# Reshaping a Three-Helix Minibinder for a Bacterial Ap4A Hydrolase

The target is a bacterial diadenosine tetraphosphate (Ap4A) hydrolase of the HIT family; the binder is a 67-residue minibinder.

Target sequence: MFTLDPRLEGDTIPVIQLGLSTVLLMDEPAWPWLILVPMRADVRELTDLSADERQVLIEEIALAERVLARLHRPDKLNVGALGNMVPQLHIHVIARHTTDPAWPRPVWGAVERTRHPPAAAADMVAALRTAFAAEARSDG

Starting binder sequence: MLTEKEAYKEAYKEAREKMLFILREISGFSEEEVKLFMKNNKRGFKAYMRIPLRRIRKENGLPDLPD

Predicted complex (target, then binder):
């Protein structure tokens, strides 16, 4: 049975469930920051997923990238999976601007932790959900 | 035993039913949002349906799906 790690749940706001992954918004207003968690029990590493499941995951990561690109027009997207503190497999997808507070370094530990104001969080989630529904397939 | 065509139709049906359930019941999309997502996510859906397709082909003695 799949259960989201409480540390992920406590640090994030639910956005949408996709075919394989649940999509969470990191509760950190300094960056537009999504987390994808494959909804399979006992998955710690990518190799715990089947080859087909990894293909689904990469398509879901790509979709999350297009959503962030559409909404935030970042200079770069960062994609990472860092499981030393939270071992449950979770994939970060982060919109980066050359003006953001951590550029060019990874975002981890770069700012004092704050949270989204509740109304701003609700607006962001609504915008994300609309963008997930609306993103056009790219053929190439 | 299913043919290749029948296995594809069965896998498509299974994957579509699961995806629609997730979008409607878990993600809470409206019917318009579901239609838009399915229209726009054809590549993602094709990847998603490979999971039941590989299983159904194996159950029916068909050649394994290439990676």
């Amino acid at each position: 049975m799949f259960t989201l790690d409480p540390r992920l749940e406590g640090d994030t706001i639910p956005v949408i469930q996709l075919g394989l992954s649940t999509v969470l918004l990191m509760d950190e207003p300094a960056w537009p920051w999504l987390i994808l968690v494959p909804m399979r029990a006992d998955v710690r590493e990518l190799t715990d997923l089947s080859a087909d499941e990894r293909q689904v995951l990469i398509e879901e990561i790509a979709l999350a990238e297009r959503v962030l690109a559409r909404l935030h027009r970042p200079d770069k997207l960062n994609v990472g999976a860092l499981g030393n503190m939270v071992p449950q497999l979770h994939i970060h997808v982060i919109a980066r601007h050359t003006t953001d507070p951590a550029w060019p370094r990874p975002v981890w530990g770069a700012v004092e932790r704050t949270r989204h104001p509740p109304a701003a969080a609700a607006d962001m989630v609504a915008a994300l959900r609309t963008a997930f529904a609306a993103e056009a397939r790219s053929d190439g | 035993m299913l043919t290749e065509k029948e296995a594809y139709k069965e896998a498509y049906k299974e994957a579509r039913e699961k995806m629609l359930f997730i979008l409607r019941e878990i993600s809470g999309f409206s019917e318009e949002e579901v239609k838009l997502f399915m229209k726009n996510n054809k590549r993602g859906f094709k990847a998603y349906m490979r999971i039941p397709l590989r299983r159904i082909r194996k159950e029916n003695g068909l050649p394994d799906l290439p990676d």

The site on the target has three parts: a strand and loop at Ile16 to Gly19, a helix carrying Asp52, Glu53, Gln55, Val56, Glu59 and Leu63, and the C-terminal stretch from Arg129 to Asp139. In the starting design, binder helix 1 lies along Gln17 and Gly19, helix 2 meets Ala133 and Ala134, and helix 3 sets three arginines (Arg43, Arg50, Arg54) against target Asp52 and Glu59.

Structures and rankings alike come from computer prediction; nothing here is measured, and whether any design binds is unknown. Each mutant is built from the current lead and replaces it only by ranking higher.

## 1. Arg54Asn

Problem: The starting design is the current lead. One swap, Arg54Asn, falls in binder helix 3. How does the mutant rank?

Solution: It ranks far lower, so the lead stands. In the lead, binder Arg54 forms a salt bridge with target Asp52. Asparagine is shorter and uncharged, so it cannot replace that bridge, which probably contributes to the drop. The mutant's predicted structure is too uncertain to show what Asn54 does instead.

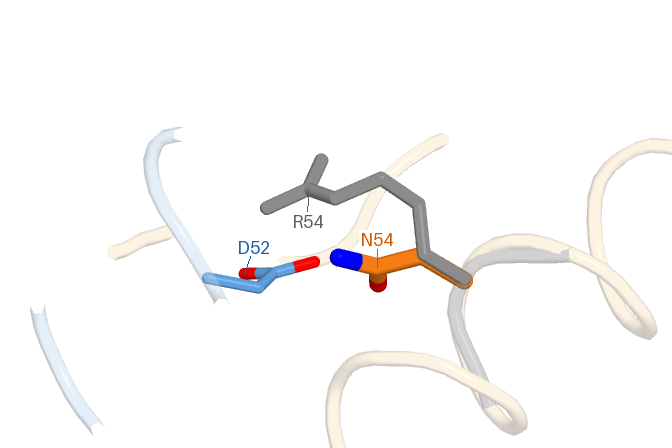
Arg54Asn modelled onto the earlier pose, with the old side chain gray, the new one orange and target Asp52 blue. In every panel, a dashed line is a polar contact in that particular model; the text counts only contacts that most of the models share.

## 2. Ile22Asp/Gly44Lys

Problem: Two swaps arrive together, Ile22Asp in binder helix 1 and Gly44Lys in helix 3. Is binding predicted to rise or fall?

Solution: The pair is predicted to diminish binding severely, and the lead is kept. Binder Ile22 sits against target Gln17 and Gly19, while Gly44 only grazes target Glu59. Asp22 puts a charge where a greasy side chain was packed, a likely cost. Lys44 would bring a positive charge near an acid, but no trustworthy pose emerges, and the two effects can't be separated.

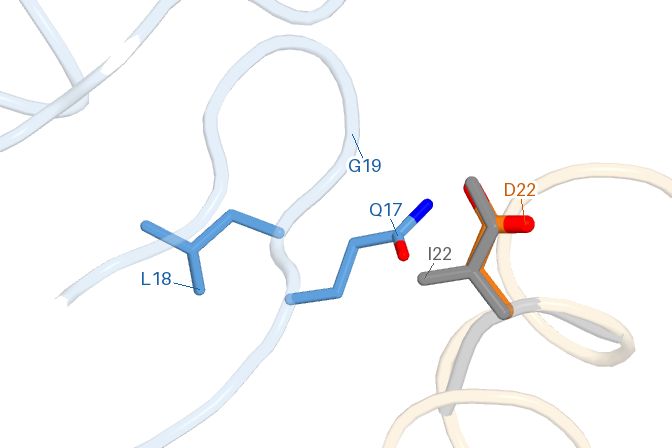
Ile22Asp modelled onto the earlier pose, beside target Gln17, Leu18 and Gly19.

## 3. Met1Gly

Problem: The swap is Met1Gly, at the binder's first residue, in a loop. Does it matter to the ranking?

Solution: Yes: the mutant ranks higher and becomes the current lead. The contacts do not say why, because neither Met1 nor Gly1 has a steady contact with the target. The gain is best taken as a result without an interface explanation.

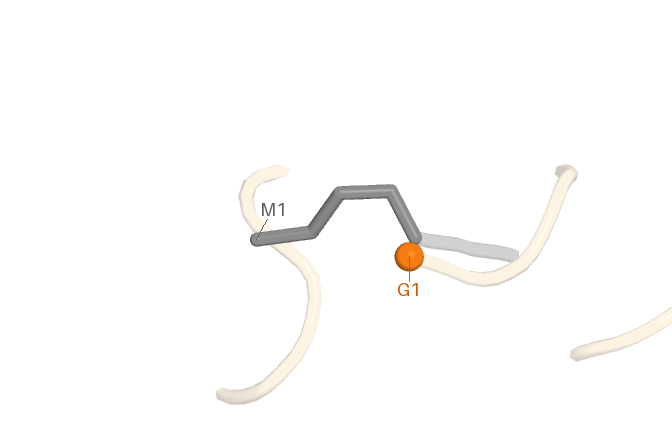
Met1Gly, with no target residue close enough to be drawn.

## 4. Ser27Asn/Tyr48Phe

Problem: Ser27Asn changes binder helix 1 and Tyr48Phe changes helix 3. Where does the double mutant land?

Solution: Above the current lead, which it replaces. Ser27 already makes a side-chain hydrogen bond to the backbone of target Gln17, and its own backbone bonds to target Arg129. Asn27 keeps both and adds packing on target Ile16 and Gln17, plausibly because it is larger yet still polar. Phe48 stays on target Gly19 but gives up Val56, and binder Met19 loses its own contact with Gly19. The swaps came together, so neither can claim the gain.

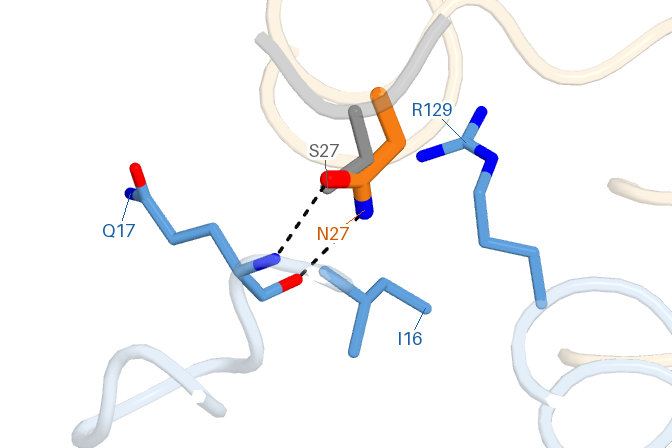
Ser27Asn beside target Ile16, Gln17 and Arg129.

## 5. Arg43Lys

Problem: Arg43Lys, in binder helix 3, exchanges one positive side chain for another. Does the ranking shift?

Solution: Hardly at all, and the lead stays in place. Arg43 packs on target Glu59 in the current lead; Lys43 does the same and also reaches target Ser138. Since the charge is retained beside an acidic residue, near-equivalence is a reasonable reading.

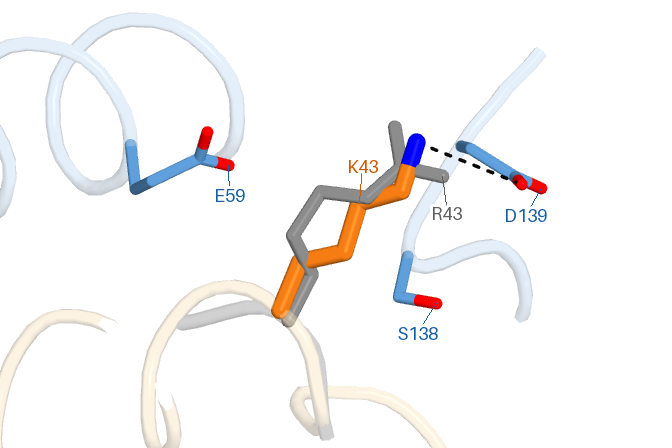
Arg43Lys beside target Glu59, Ser138 and Asp139.

## 6. Arg43His/Phe48Tyr

Problem: Arg43His is paired with Phe48Tyr, which restores the starting residue at position 48. Both lie in binder helix 3. What is the verdict?

Solution: The mutant ranks level with the current lead, which is retained. His43 makes only light contact with target Glu59 and Ser138, less than Arg43 had. Tyr48 holds target Gly19 and regains Val56. Nearby, binder Phe37 picks up target Leu63, while Asn40 loses a backbone bond to target Arg137 and Asn41 loses its packing on Ala136. Gains and losses may simply offset each other, and the pairing hides what each swap does alone.

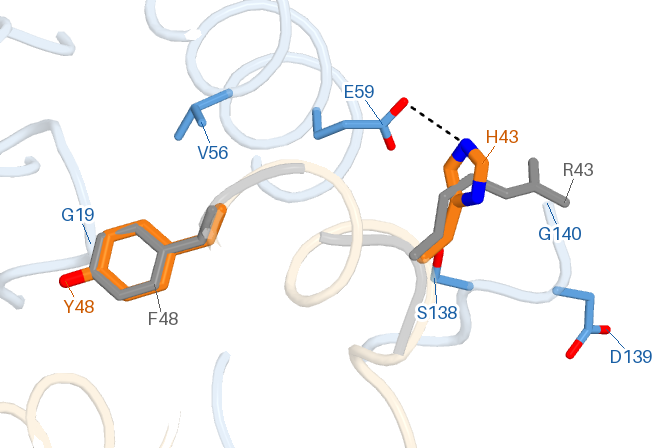
Arg43His/Phe48Tyr beside target Gly19, Val56, Glu59, Ser138, Asp139 and Gly140.

## 7. Asn27Leu/Ile51Val

Problem: Asn27Leu alters binder helix 1; Ile51Val trims a side chain in helix 3. Better or worse?

Solution: Far worse in the ranking, so the lead does not change. Asn27 packs on target Ile16 and Gln17 and bonds through its side chain to the Gln17 backbone. Leucine has no polar group to make that bond, a likely part of the loss. Ile51 packs on target Glu53, and valine is slightly smaller. With no dependable structure for the mutant, the shares of the two swaps stay unknown.

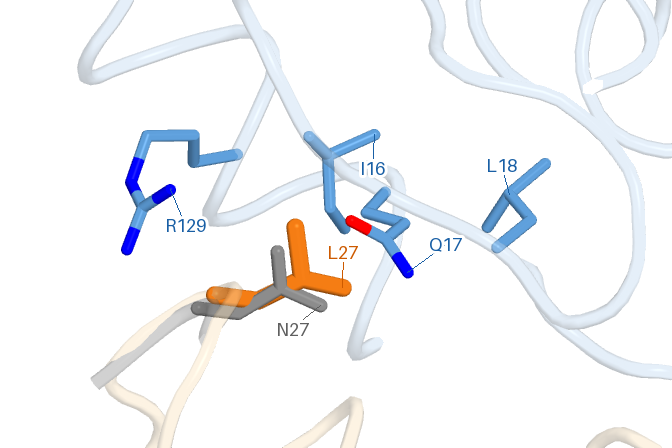
Asn27Leu modelled onto the earlier pose, beside target Ile16, Gln17, Leu18 and Arg129.

## 8. Asn41Met/Ala47Trp

Problem: Two larger side chains go in: Asn41Met, in the loop before binder helix 3, and Ala47Trp, within that helix. Do they help?

Solution: They are predicted to diminish binding, and the current lead survives. Trp47 keeps Ala47's contacts with target Gln55 and Val56 and adds Glu59. Met41, however, only brushes target Ala136 and Arg137, where Asn41 packed on Ala136. Binder Arg50 also loses a hydrogen bond to target Gln55, while Asp67 gains packing on Ala51. More contact at position 47 evidently does not rescue the pair, but the contacts don't settle which swap is at fault.

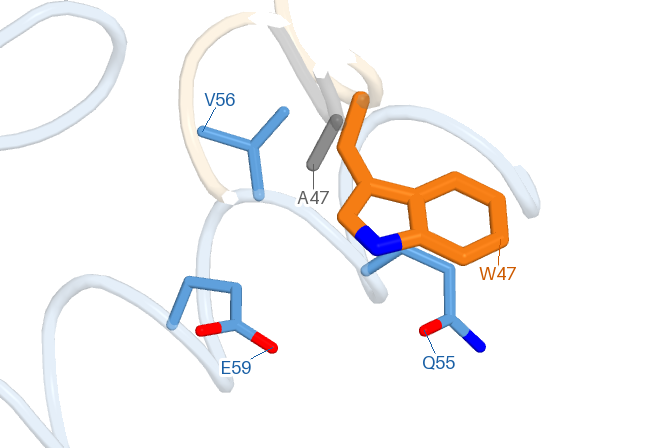
Ala47Trp beside target Gln55, Val56 and Glu59.

## 9. Asn41Gln/Gly44Leu

Problem: Asn41Gln lengthens a polar side chain in the same loop, and Gly44Leu gives helix 3 a side chain where it had none. How does this mutant compare?

Solution: It ranks higher and takes over as the current lead. Asn41 packed on target Ala136; Gln41 instead packs on Leu63 and hydrogen-bonds to both the Arg66 side chain and the Glu135 backbone. Leu44 packs on target Glu59 and Glu60, where glycine barely reached. Binder Asn40 now bonds to the Glu135 backbone, and Phe37 trades Ala133 for Leu63. Longer side chains probably fill space at this edge, though the credit belongs to the pair.

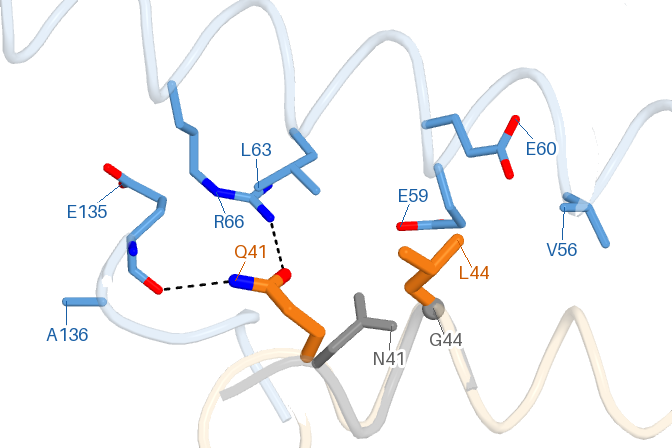
Asn41Gln/Gly44Leu beside target Val56, Glu59, Glu60, Leu63, Arg66, Glu135 and Ala136.

## 10. Ala47Leu

Problem: Ala47Leu enlarges a small side chain in binder helix 3, this time alone. Does the extra bulk pay?

Solution: No real change is predicted, so the lead remains. Ala47 packs on target Gln55 and Val56; Leu47 keeps Gln55 but exchanges Val56 for Glu59. Around it, Arg50 loses its packing on target Asp52 and its bond to Gln55, and Phe37 leaves Leu63. The larger side chain seems to rearrange contacts rather than add to them.

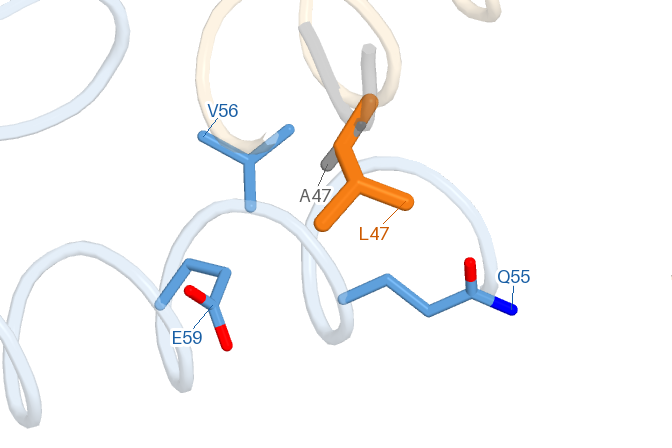
Ala47Leu beside target Gln55, Val56 and Glu59.

## 11. Asn40Ile/Arg50Lys

Problem: Asn40Ile falls at the end of binder helix 2 and Arg50Lys in helix 3. What becomes of the ranking?

Solution: It drops a long way, and the current lead holds. Asn40's side chain bonds to the Glu135 backbone of the target; Ile40 packs on Ala134, Glu135 and Ala136 but cannot form that bond. Lys50 keeps Arg50's hydrogen bond to target Gln55 yet shows neither the salt bridge to Asp52 nor the packing there. Lost polar contacts are a fair explanation, shared between two swaps that no mutant separates.

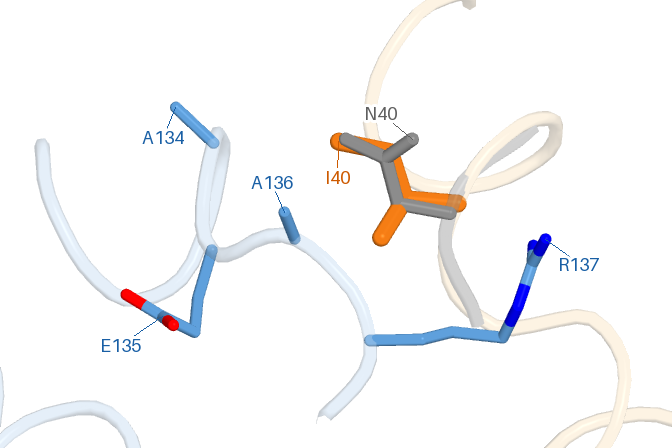
Asn40Ile beside target Ala134, Glu135, Ala136 and Arg137.

## 12. Leu44Lys/Phe48Tyr

Problem: Both swaps make helix 3 of the binder more polar: Leu44Lys and Phe48Tyr. Is that an advantage?

Solution: The prediction says not: the mutant ranks lower and the lead is unchanged. Lys44 still packs on target Glu59 and Glu60, and Tyr48 still meets Gly19 and Val56. Elsewhere, Phe37 loses Leu63 and Asn40 gains a bond to the Ala134 backbone. These contacts do not clearly explain the fall; an opposite charge beside two glutamates is evidently not enough to lift this pair.

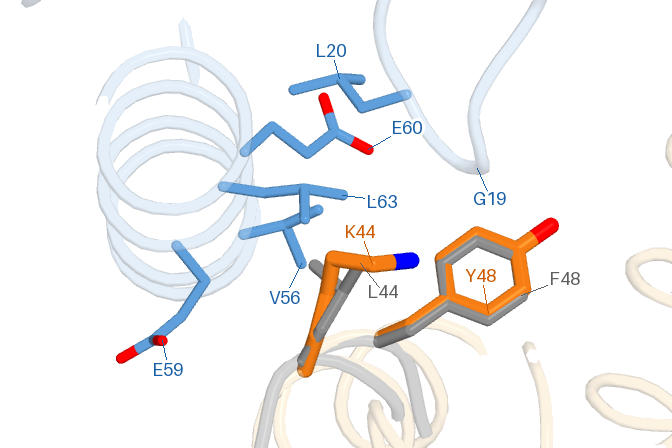
Leu44Lys/Phe48Tyr beside target Gly19, Leu20, Val56, Glu59, Glu60 and Leu63.

## 13. Leu44Ile

Problem: Leu44Ile keeps position 44 in helix 3 greasy but changes its shape. Does the ranking notice?

Solution: Barely, if at all, and the current lead carries on. Ile44 packs on target Glu59 and Glu60 as Leu44 does, and touches Leu63 as well. The two side chains are alike in size and polarity, which fits the tie.

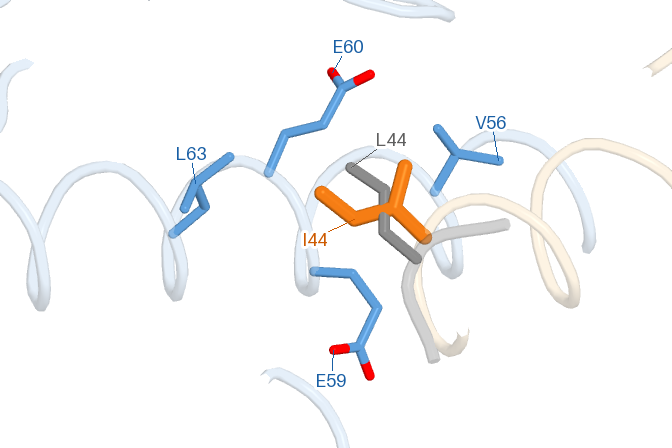
Leu44Ile beside target Val56, Glu59, Glu60 and Leu63.

## 14. Asn27Thr/Leu44Arg

Problem: Asn27Thr alters helix 1 of the binder while Leu44Arg puts a long, charged side chain in helix 3. Up or down?

Solution: Sharply down, leaving the lead as it was. Asn27 packs on target Ile16 and Gln17 and bonds to the Gln17 backbone; threonine is polar too, but shorter, and may not manage both. Leu44 packs on target Glu59 and Glu60. The mutant has no reliable predicted pose, so the blame can't be divided.

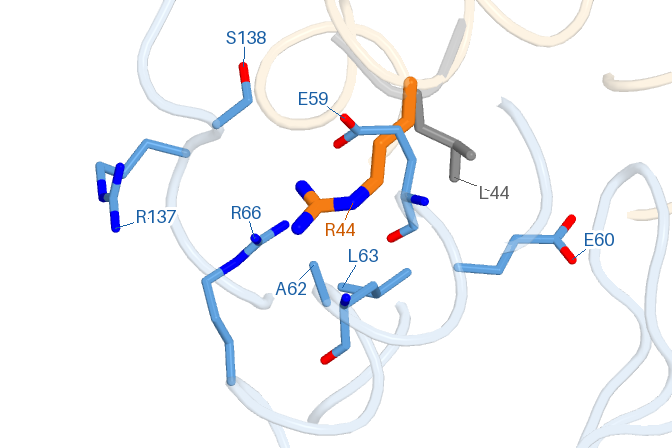
Leu44Arg modelled onto the earlier pose, beside target Glu59, Glu60, Ala62, Leu63, Arg66, Arg137 and Ser138.

## 15. Ile51Tyr

Problem: Ile51Tyr places an aromatic ring in binder helix 3. Does it serve better than isoleucine?

Solution: It ranks lower, so Ile51 stays in the lead. Ile51 packs on target Asp52 and Glu53, whereas Tyr51 has only a faint contact with Asp52. Arg50 gains packing on Gln55, evidently without making up the difference. The bulkier ring probably does not fit here as isoleucine does.

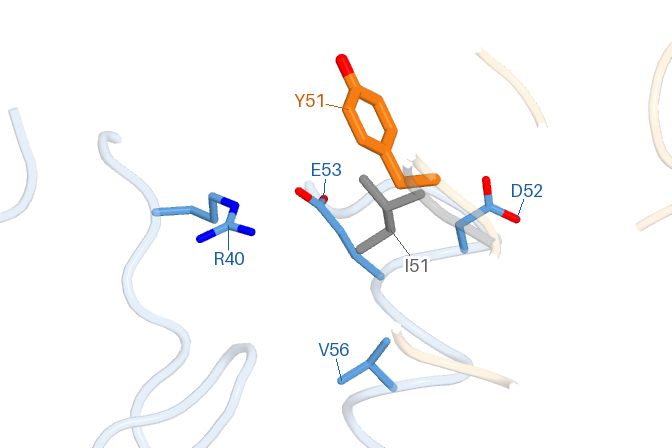
Ile51Tyr beside target Arg40, Asp52, Glu53 and Val56.

## 16. Arg54Asn, on the newer lead

Problem: The swap from the first problem, Arg54Asn, returns in a binder that has since changed elsewhere. Is the answer the same?

Solution: It is not: this time the mutant ranks about even, and the current lead is kept. Arg54 again has a salt bridge with target Asp52, but Asn54 now shows a hydrogen bond to the same residue. That polar contact may partly stand in for the bridge. The cost of a swap can depend on the design around it.

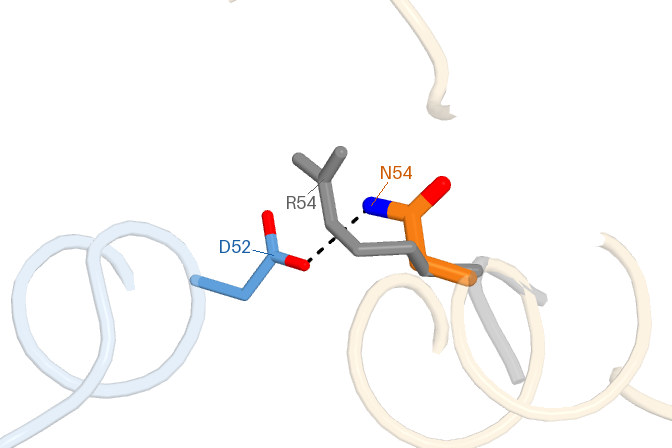
Arg54Asn beside target Asp52.

## 17. Asp67Ser

Problem: Asp67Ser removes a negative charge at the binder's last residue. Is there an effect?

Solution: None worth noting, and the lead stays. Asp67 merely grazes target Ala51 and Gln55, and Ser67 has no steady contact. Arg50 also loses its bond to Gln55. A residue this marginal probably has little to lose.

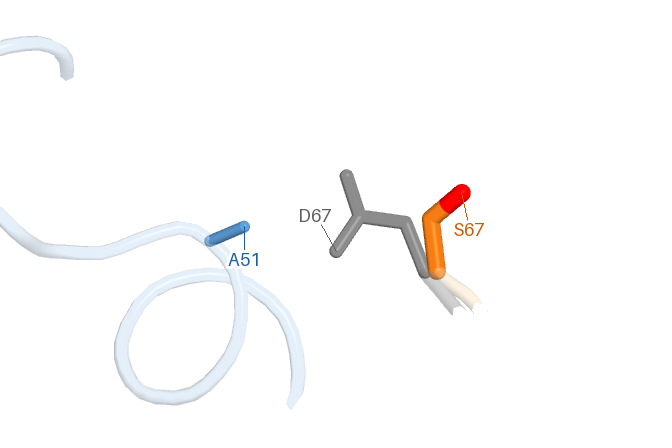
Asp67Ser beside target Ala51.

## The best design and its lessons

The best design is the mutant from problem 9, which carries Met1Gly, Ser27Asn, Tyr48Phe, Asn41Gln and Gly44Leu and ranks far above the start.

Final binder sequence: GLTEKEAYKEAYKEAREKMLFILREINGFSEEEVKLFMKNQKRLFKAFMRIPLRRIRKENGLPDLPD

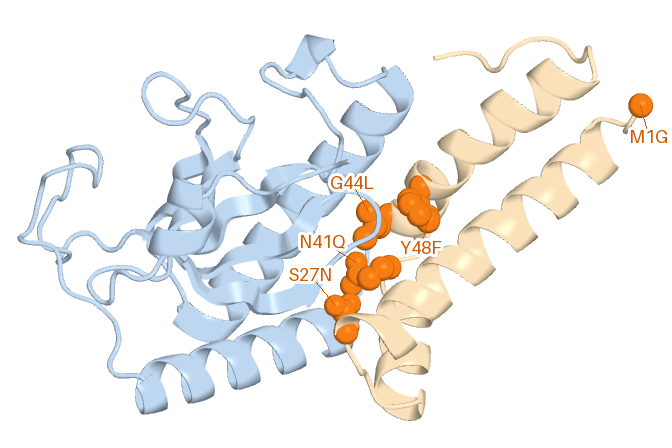
The whole final complex, with the target pale blue, the binder pale orange and the side chains that differ from the start as orange spheres.

What does this target want from a binder? Along target Ile16 to Gly19, the predictions favor greasy side chains at binder positions 22 and 26 and asparagine at 27, which packs and bonds to the Gln17 backbone. Leucine and threonine at 27 both appear in mutants that fall far, though always with a second swap.

Near the target's C-terminal stretch, Phe37 supplies greasy contact, while Asn40 and Gln41 offer polar side chains to the Glu135 backbone. Mutants with Ile40 or Met41 do worse, again in company.

Against the acidic target helix, the predictions favor arginine at 50, facing Asp52, and a positive side chain at 43, though histidine holds level in a pair. Position 54 tolerates asparagine only in the later design. Position 44 suits leucine or isoleucine; lysine and arginine there occur only in losing pairs. Isoleucine at 51 beats tyrosine, and alanine at 47 does as well as leucine.

The things to avoid are a charge at position 22, a bulky ring at 51, and the assumption that more contact means a better rank.